Q: What chemical problem does this site pose? The target is a tRNA-binding protein from Alphaproteobacteria, and the binder is a 94-residue minibinder.

Target: MRDSPFQVAPMTSSSKLSTSSNPTTVSYDDFQKLDVRVGTIVEAAPFPEARRPALKLLIDFGGDIGRKKSSAQITRNYQPEALVGRQVLAVVNFPPRQIGPMMSEVLTLGVPDADGEVILISPDRAVPDGGRLY

Starting binder: GDRYLLVIDYFLDFLREEHPEDKAYIKFESKQMDKIRNAKSKEEKLKLFNDAADDFHNWFMGDDGSPYYDEEDEREVRRFVRQLKDYFKKYLNQ

The predicted pose of the binder on its target:
């Protein structure tokens, strides 16, 4: 006898090959919709609940923005203790996302290195926290 | 007991079968399921379950800025989470 209380289509693990696509053009108004700010990492720690290896970051953007939490998949190139004091860029106007015990409030920005691992984006010299990317 | 517990049991069994190495996450979600069992009202149970299911979506899809974003995975996770929420709500009202 089938005794399943309900039918849920199983989730499949996906392996996605990199896809190449031509960028859609966007307007300057579209660019301005993202609020990207400079902040200083004030805490960094392992995030064992994350599905993929990640660190929890606390980033100080100063002013009215203040301190915000972010999760970032940067364990390959970075150790937590080496991150404190580093300035980074993050998108600050996405809706927050709960990930296990952590509310991720901002998107910390990075680019891939030659091995596809994340390298953080920072100003080339120290600037005031809270500066907006333009 | 209450039929909504079948959805809780299914979800935890799914995590243990499909993600057995994610012990810290499974422990976290098991605690969320305990909160649901102990909640006093249907409204609170529904909110807590919906929150836990949304957390699973975020957990499965990965952190902000992940280079592993996959539109098919997002669609599948969204469908899975919607089905769990719908069954939980249905069984909660029985």
């Amino acid at each position: 006898m089938r005794d399943s209380p309900f039918q849920v289509a199983p989730m499949t693990s996906s392996s996605k090959l990199s896809t190449s696509s031509n960028p859609t053009t966007v307007s300057y108004d579209d660019f301005q919709k993202l609020d990207v700010r400079v902040g200083t990492i004030v805490e960094a720690a392992p995030f064992p609940e994350a599905r993929r290896p990640a660190l929890k970051l606390l980033i100080d953007f100063g002013g009215d923005i203040g301190r915000k939490k972010s999760s970032a998949q940067i364990t390959r190139n970075y150790q937590p203790e080496a991150l404190v004091g580093r300035q980074v860029l993050a998108v600050v106007n996405f809706p927050p996302r709960q990930i296990g015990p952590m509310m991720s409030e901002v998107l910390t920005l990075g680019v891939p290195d030659a091995d596809g691992e994340v390298i953080l984006i920072s100003p080339d010299r120290a600037v005031p926290d809270g500066g907006r990317l333009y | 007991g209450d039929r909504y517990l079948l959805v809780i049991d299914y979800f935890l069994d799914f995590l243990r079968e499909e993600h057995p190495e994610d012990k810290a996450y499974i422990k976290f979600e098991s605690k969320q399921m305990d909160k649901i069992r102990n909640a006093k009202s249907k409204e609170e149970k529904l909110k807590l379950f919906n929150d836990a299911a949304d957390d699973f979506h975020n957990w499965f899809m990965g952190d902000d800025g992940s280079p592993y974003y996959d539109e098919e995975d997002e669609r599948e996770v969204r469908r899975f989470v919607r089905q769990l929420k719908d069954y939980f709500k249905k069984y909660l009202n029985q």

A: The site mixes nonpolar side chains, exposed loop backbone and positively charged arginines, so a binder has to cover greasy surface without leaving polar groups unpartnered. All structures and binding outcomes here come from computed models of the complex, not from measurement. Each mutant alters the template, the best binder so far.

Q: Should I expect Y91F to leave binding intact, or change it?

A: Leave it intact, by prediction. Y91, in binder helix 4, rests against target P5 and F6 and hydrogen-bonds to the P5 backbone. Phenylalanine keeps only the F6 contact, so the hydroxyl appears dispensable. The template is unchanged.

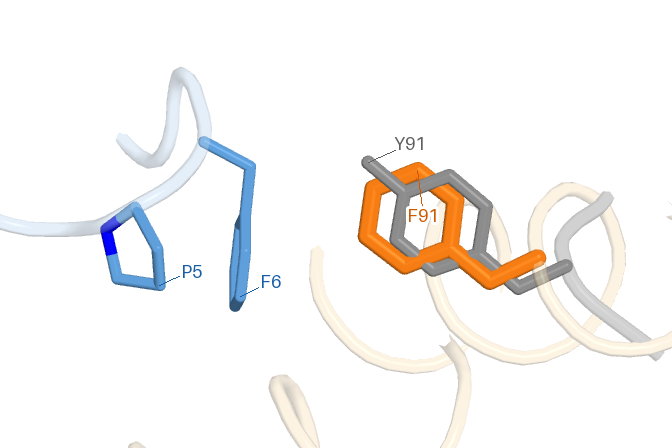
Y91F beside target P5 and F6, with the old side chain gray, the new one orange and target residues blue. Only one of the repeated predictions is pictured each time, with dashes for its possible hydrogen bonds; the discussion ignores those that don't recur across predictions.

Q: Does D63S compromise binding relative to the template?

A: No, predicted binding matches it. The loop aspartate touches and hydrogen-bonds to target S71, while the shorter serine only grazes target S71, Q73, R97 and I99. That bond seems to add little here. The template keeps D63.

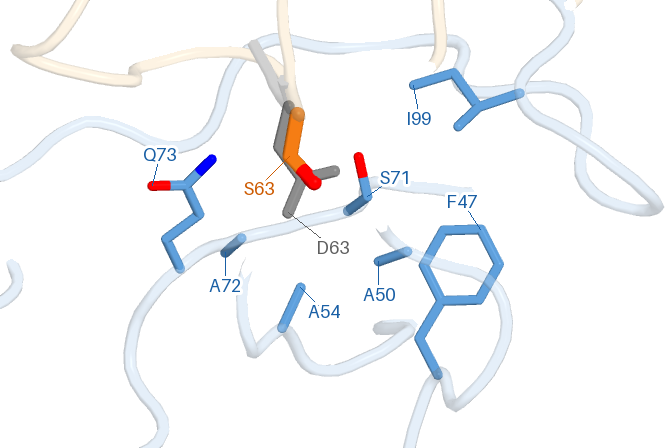
D63S with target S71, Q73, I99 and their neighbours.

Q: Is D70N likely to be harmful?

A: No, likely neutral in the model. Loop residue D70 lies against target K16, whereas asparagine just brushes target L17. A negative charge near that lysine is apparently unnecessary, and the template stays as it is.

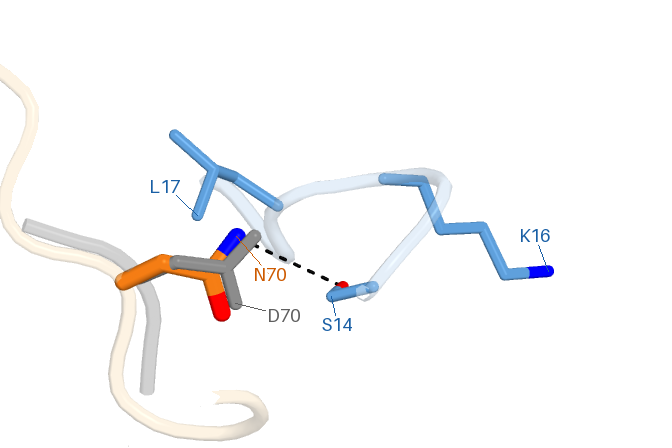
D70N near target S14, K16 and L17.

Q: How would you categorise D22W: affinity-enhancing, affinity-reducing or affinity-neutral?

A: Strongly affinity-reducing, by prediction. Loop residue D22 hardly reaches target A50 and R51, yet with tryptophan the binder cannot be placed reliably. Lost contacts don't explain this; the large ring may crowd the interface or disturb the binder's loop. D22 stays.

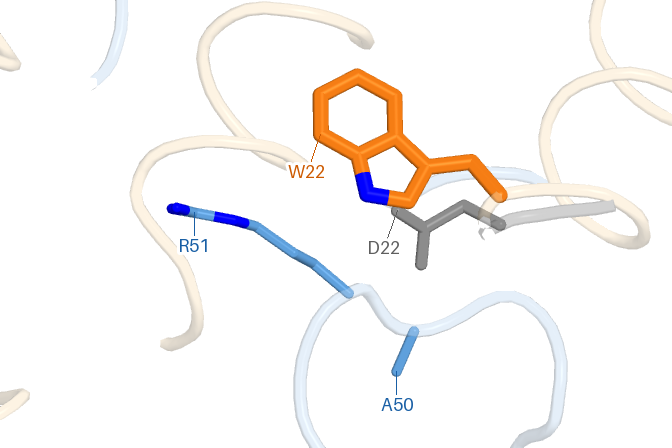
D22W near target A50 and R51.

Q: Is binding lost with A24I?

A: Yes, predicted binding declines steeply. A24, in helix 2, fits against target P48 and E49, and the mutant gives no trustworthy complex. Isoleucine branches right beside the backbone, which may be hard to accommodate at a close helical contact. The template keeps alanine.

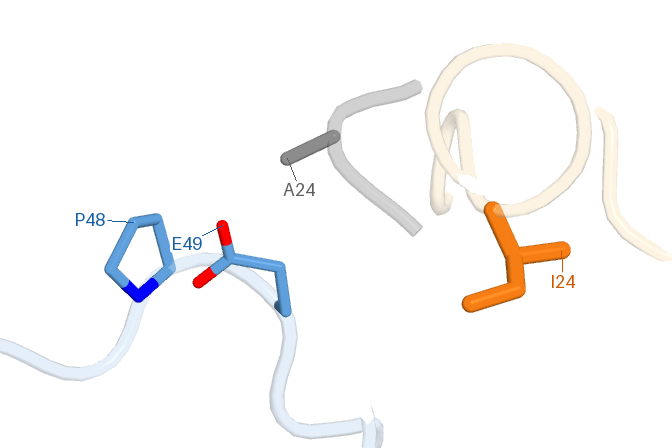
A24I, with the mutant laid onto the template's pose, beside target P48 and E49.

Q: Should I expect W59R to change binding?

A: Yes, the prediction is much worse. W59, in helix 3, hydrogen-bonds to the backbone of target E49 and lies against target A50 and R51. With arginine, the binding arrangement is uncertain. Plausibly the broad ring is missed, and a positive charge is unwelcome beside target R51. W59 stays.

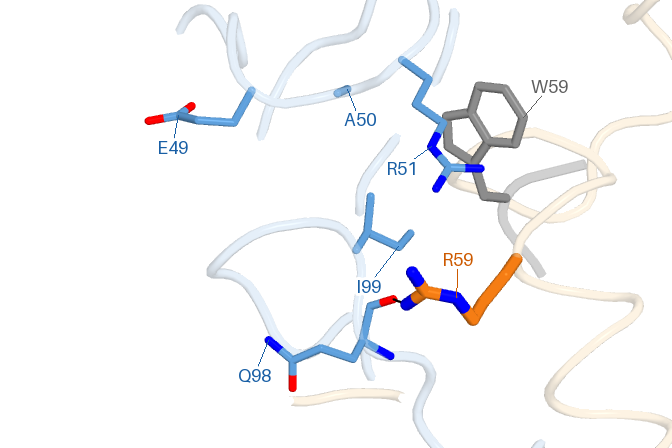
W59R among target E49, A50, R51, Q98 and I99.

Q: Does D70H compromise binding?

A: No, it is predicted to match the template. Histidine keeps the contact with target K16, bonds to its backbone and reaches target S14 and L17. Binder D73 and E76 also gain hydrogen bonds to the backbone of target S14 and T12, respectively. The added contacts bring no clear benefit, so D70 remains.

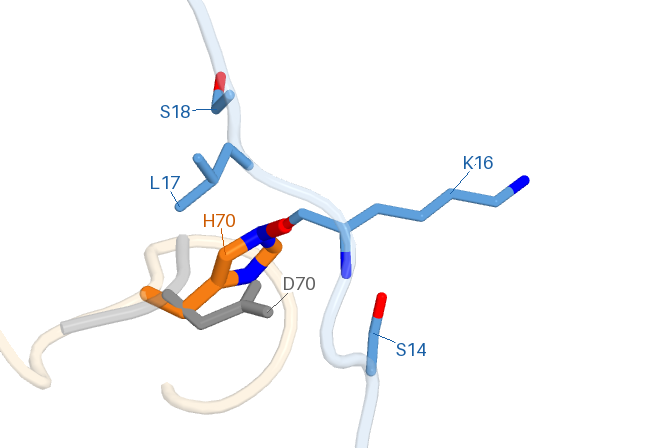
D70H alongside target S14, K16, L17 and S18.

Q: Is A24M likely to be harmful?

A: No, it is computed to be neutral. Methionine touches target P48 and E49 as alanine does, although binder F60 loses contact with target M11. This suggests that isoleucine's problem is shape rather than size, since a flexible, unbranched chain fits. The template still keeps A24.

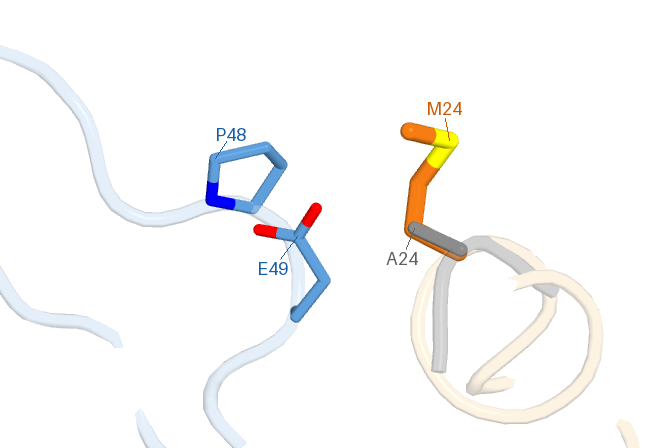
A24M beside target P48 and E49.

Q: Which affinity category does Y68D fall into?

A: Affinity-enhancing, by prediction. The loop tyrosine leans on target R52, whereas aspartate forms a salt bridge with it. Pairing the arginine's charge seems more useful than laying a ring against it. Y68D enters the template.

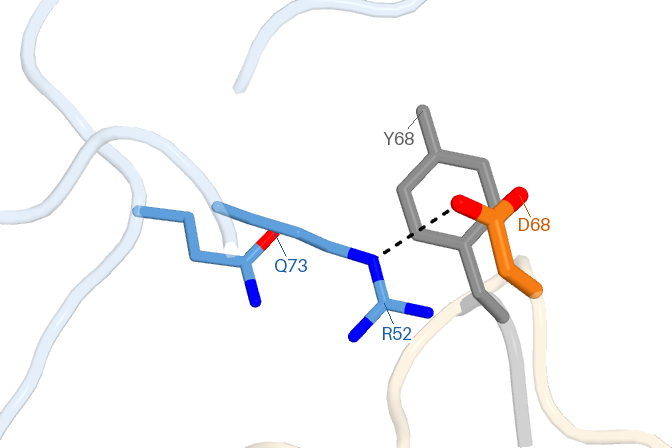
Y68D near target R52 and Q73.

Q: Is binding lost with D55N?

A: No, the model shows a large gain. D55, in helix 3, touches target I99 and hydrogen-bonds to the backbone of target G100. Asparagine keeps both interactions and also nestles against G100. The contacts change little, so the likely cause is chemical: a neutral amide costs less to strip of water than a carboxylate, and can donate as well as accept hydrogen bonds. D55N joins Y68D in the template.

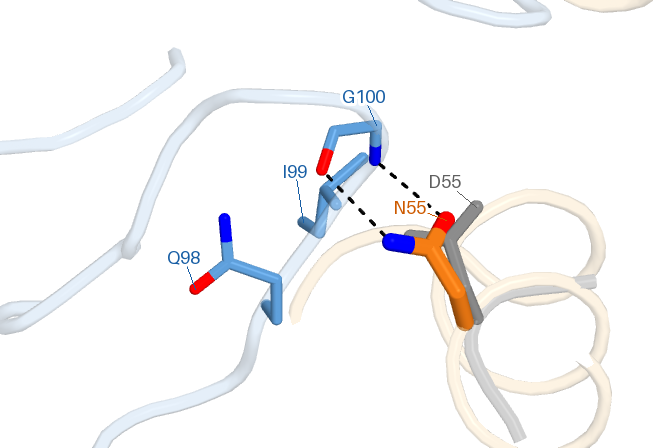
D55N beside target Q98, I99 and G100.

Q: Would D64Y leave binding intact, or change it?

A: Change it for the better, as modelled. Loop residue D64 forms a salt bridge with target R97 in the starting complex, but in this template it only skims target R97 and L107. Tyrosine settles against target F94, R97 and L107 and hydrogen-bonds to the P95 backbone. Hydrogen bonds also appear between the binder's F60 backbone and target R52, and between binder S66 and target Q73. A ring with a polar tip seems suited to this partly nonpolar patch. D64Y is carried forward.

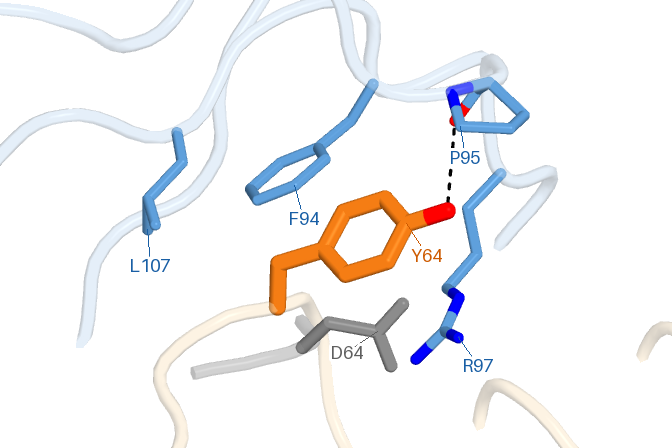
D64Y among target F94, P95, R97 and L107.

Q: Does D22E compromise binding relative to this template?

A: No, the predictions are about level. Glutamate, like aspartate, makes only glancing contact with target A50 and R51. The position seems to tolerate a slightly longer acid, unlike bulky tryptophan. The template retains D22.

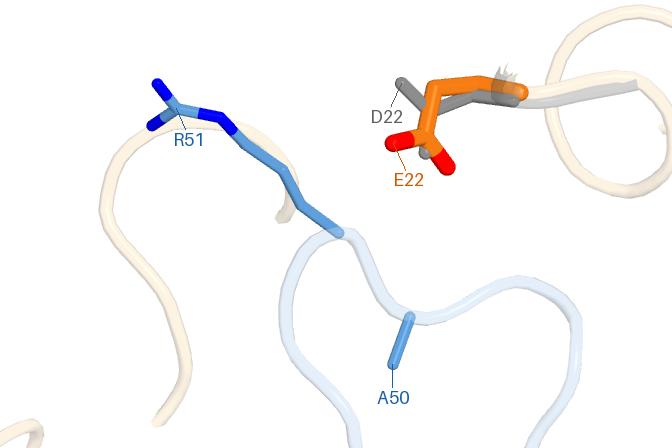
D22E near target A50 and R51.

Q: Is N55Q likely to be harmful?

A: Yes, it is predicted to weaken binding. Glutamine touches target Q98, giving up asparagine's packing against target I99 and G100 and its bond to the G100 backbone. Elsewhere, binder Y91 loses its bond to target P5, while binder F14 gains contact with target M1. The extra methylene probably puts the amide out of register. N55 stays.

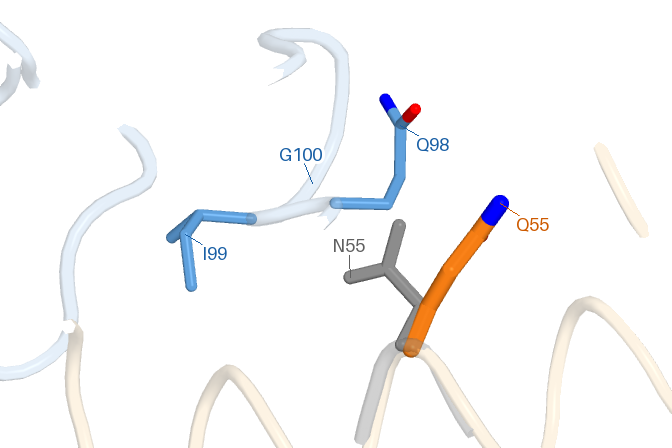
N55Q beside target Q98, I99 and G100.

Q: How would you categorise Q83M?

A: Affinity-neutral, by prediction. Q83, in helix 4, touches target V8 and hydrogen-bonds to the backbone of target A9, while methionine finds no lasting partner. Binder F80 also loses target V8, and binder Y87 loses its packing and hydrogen bond with target Q7. The contacts don't explain why this costs so little. The template keeps Q83.

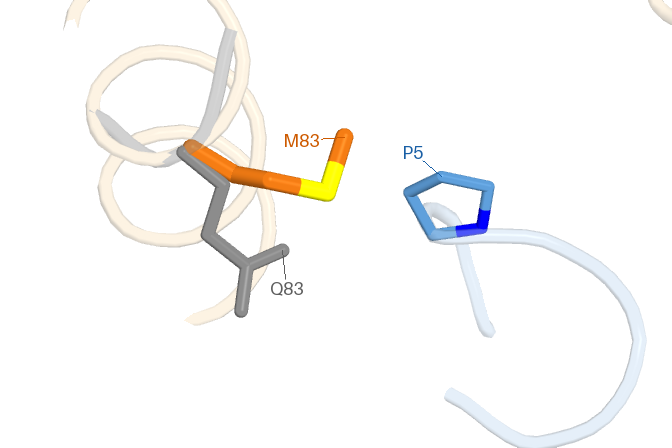
Q83M, with the template laid onto the mutant's pose, shown with target P5.

Q: Is binding lost with F60L?

A: Yes, modelled binding declines. Both residues, in helix 3, contact target M11 and R51 and bond to R51 through their own backbone, but leucine lacks the corresponding bond to target R52. New contacts from binder E17 to target M1 and binder W59 to target I99 don't compensate. The ring may fill the space better and so position the backbone. F60 stays.

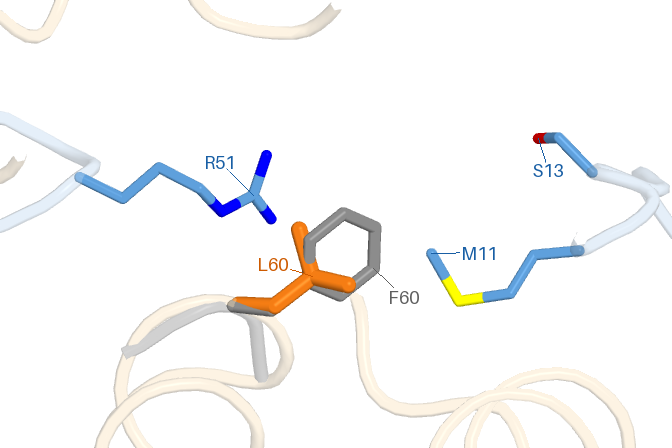
F60L near target M11, S13 and R51.

Q: Should I expect Q83F to leave binding intact, or change it?

A: Leave it intact, according to the model. Phenylalanine gives up glutamine's contacts with target V8 and A9 and makes no consistent ones of its own. Binder L6 also loses target P5, and binder F80 loses target V8 and M11. As with methionine, the glutamine's hydrogen bond appears optional. The template is unchanged.

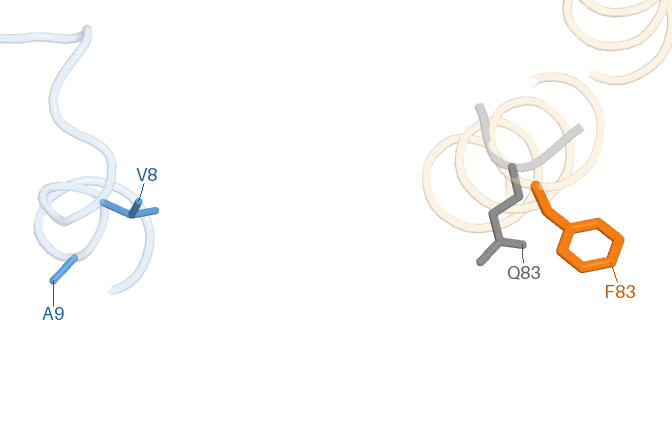
Q83F near target V8 and A9.

Q: Does F28R compromise binding?

A: Yes, severely, by prediction. F28, in helix 2, covers target G100 and P101. Arginine keeps those contacts and adds a bond to the G100 backbone, while binder Y10 and F14 reach target M1 and binder N58 bonds to target R97. These contacts don't account for the drop. Possibly burying a charge where a ring meets glycine and proline costs more than they return. F28 stays.

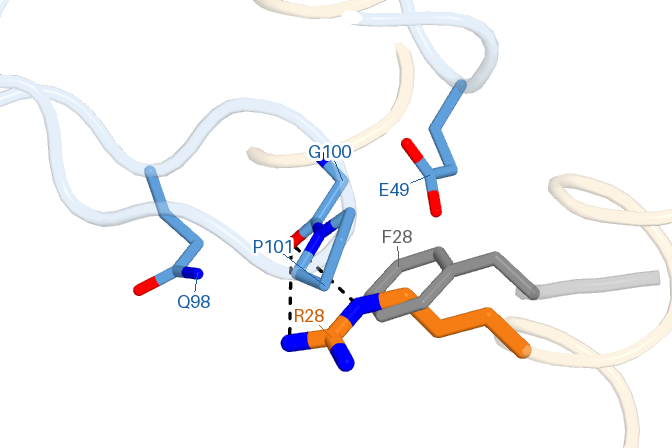
F28R among target E49, Q98, G100 and P101.

Q: Which design comes out best overall?

A: D55N/D64Y/Y68D, which has a confidently modelled interface and is predicted to bind far better than the start.

Its sequence: GDRYLLVIDYFLDFLREEHPEDKAYIKFESKQMDKIRNAKSKEEKLKLFNDAADNFHNWFMGDYGSPDYDEEDEREVRRFVRQLKDYFKKYLNQ

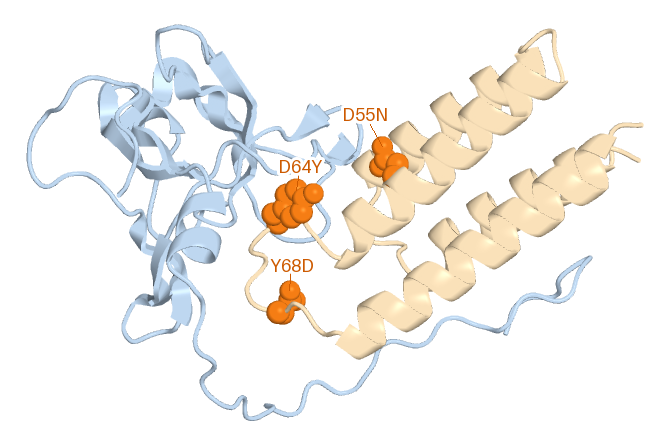
The whole complex, with the target pale blue, the binder pale orange and the D55N/D64Y/Y68D side chains as orange spheres.

Q: What does this target want from a binder?

A: The predictions favor a short, neutral amide at binder position 55 against target I99 and G100, a tyrosine at 64 against target F94, R97 and L107, and an aspartate at 68 to pair with target R52. They also favor keeping three binder aromatics: F28 over target G100 and P101, W59 along target E49 to R51, and F60 against target M11 and R51.

Binder positions 63, 70, 83 and 91 tolerate the replacements tried, so a hydrogen bond gained or lost is a poor guide by itself. The models disfavor arginine at 28 or 59, leucine at 60, a charged or longer side chain in place of N55, tryptophan at 22 and β-branched isoleucine at 24.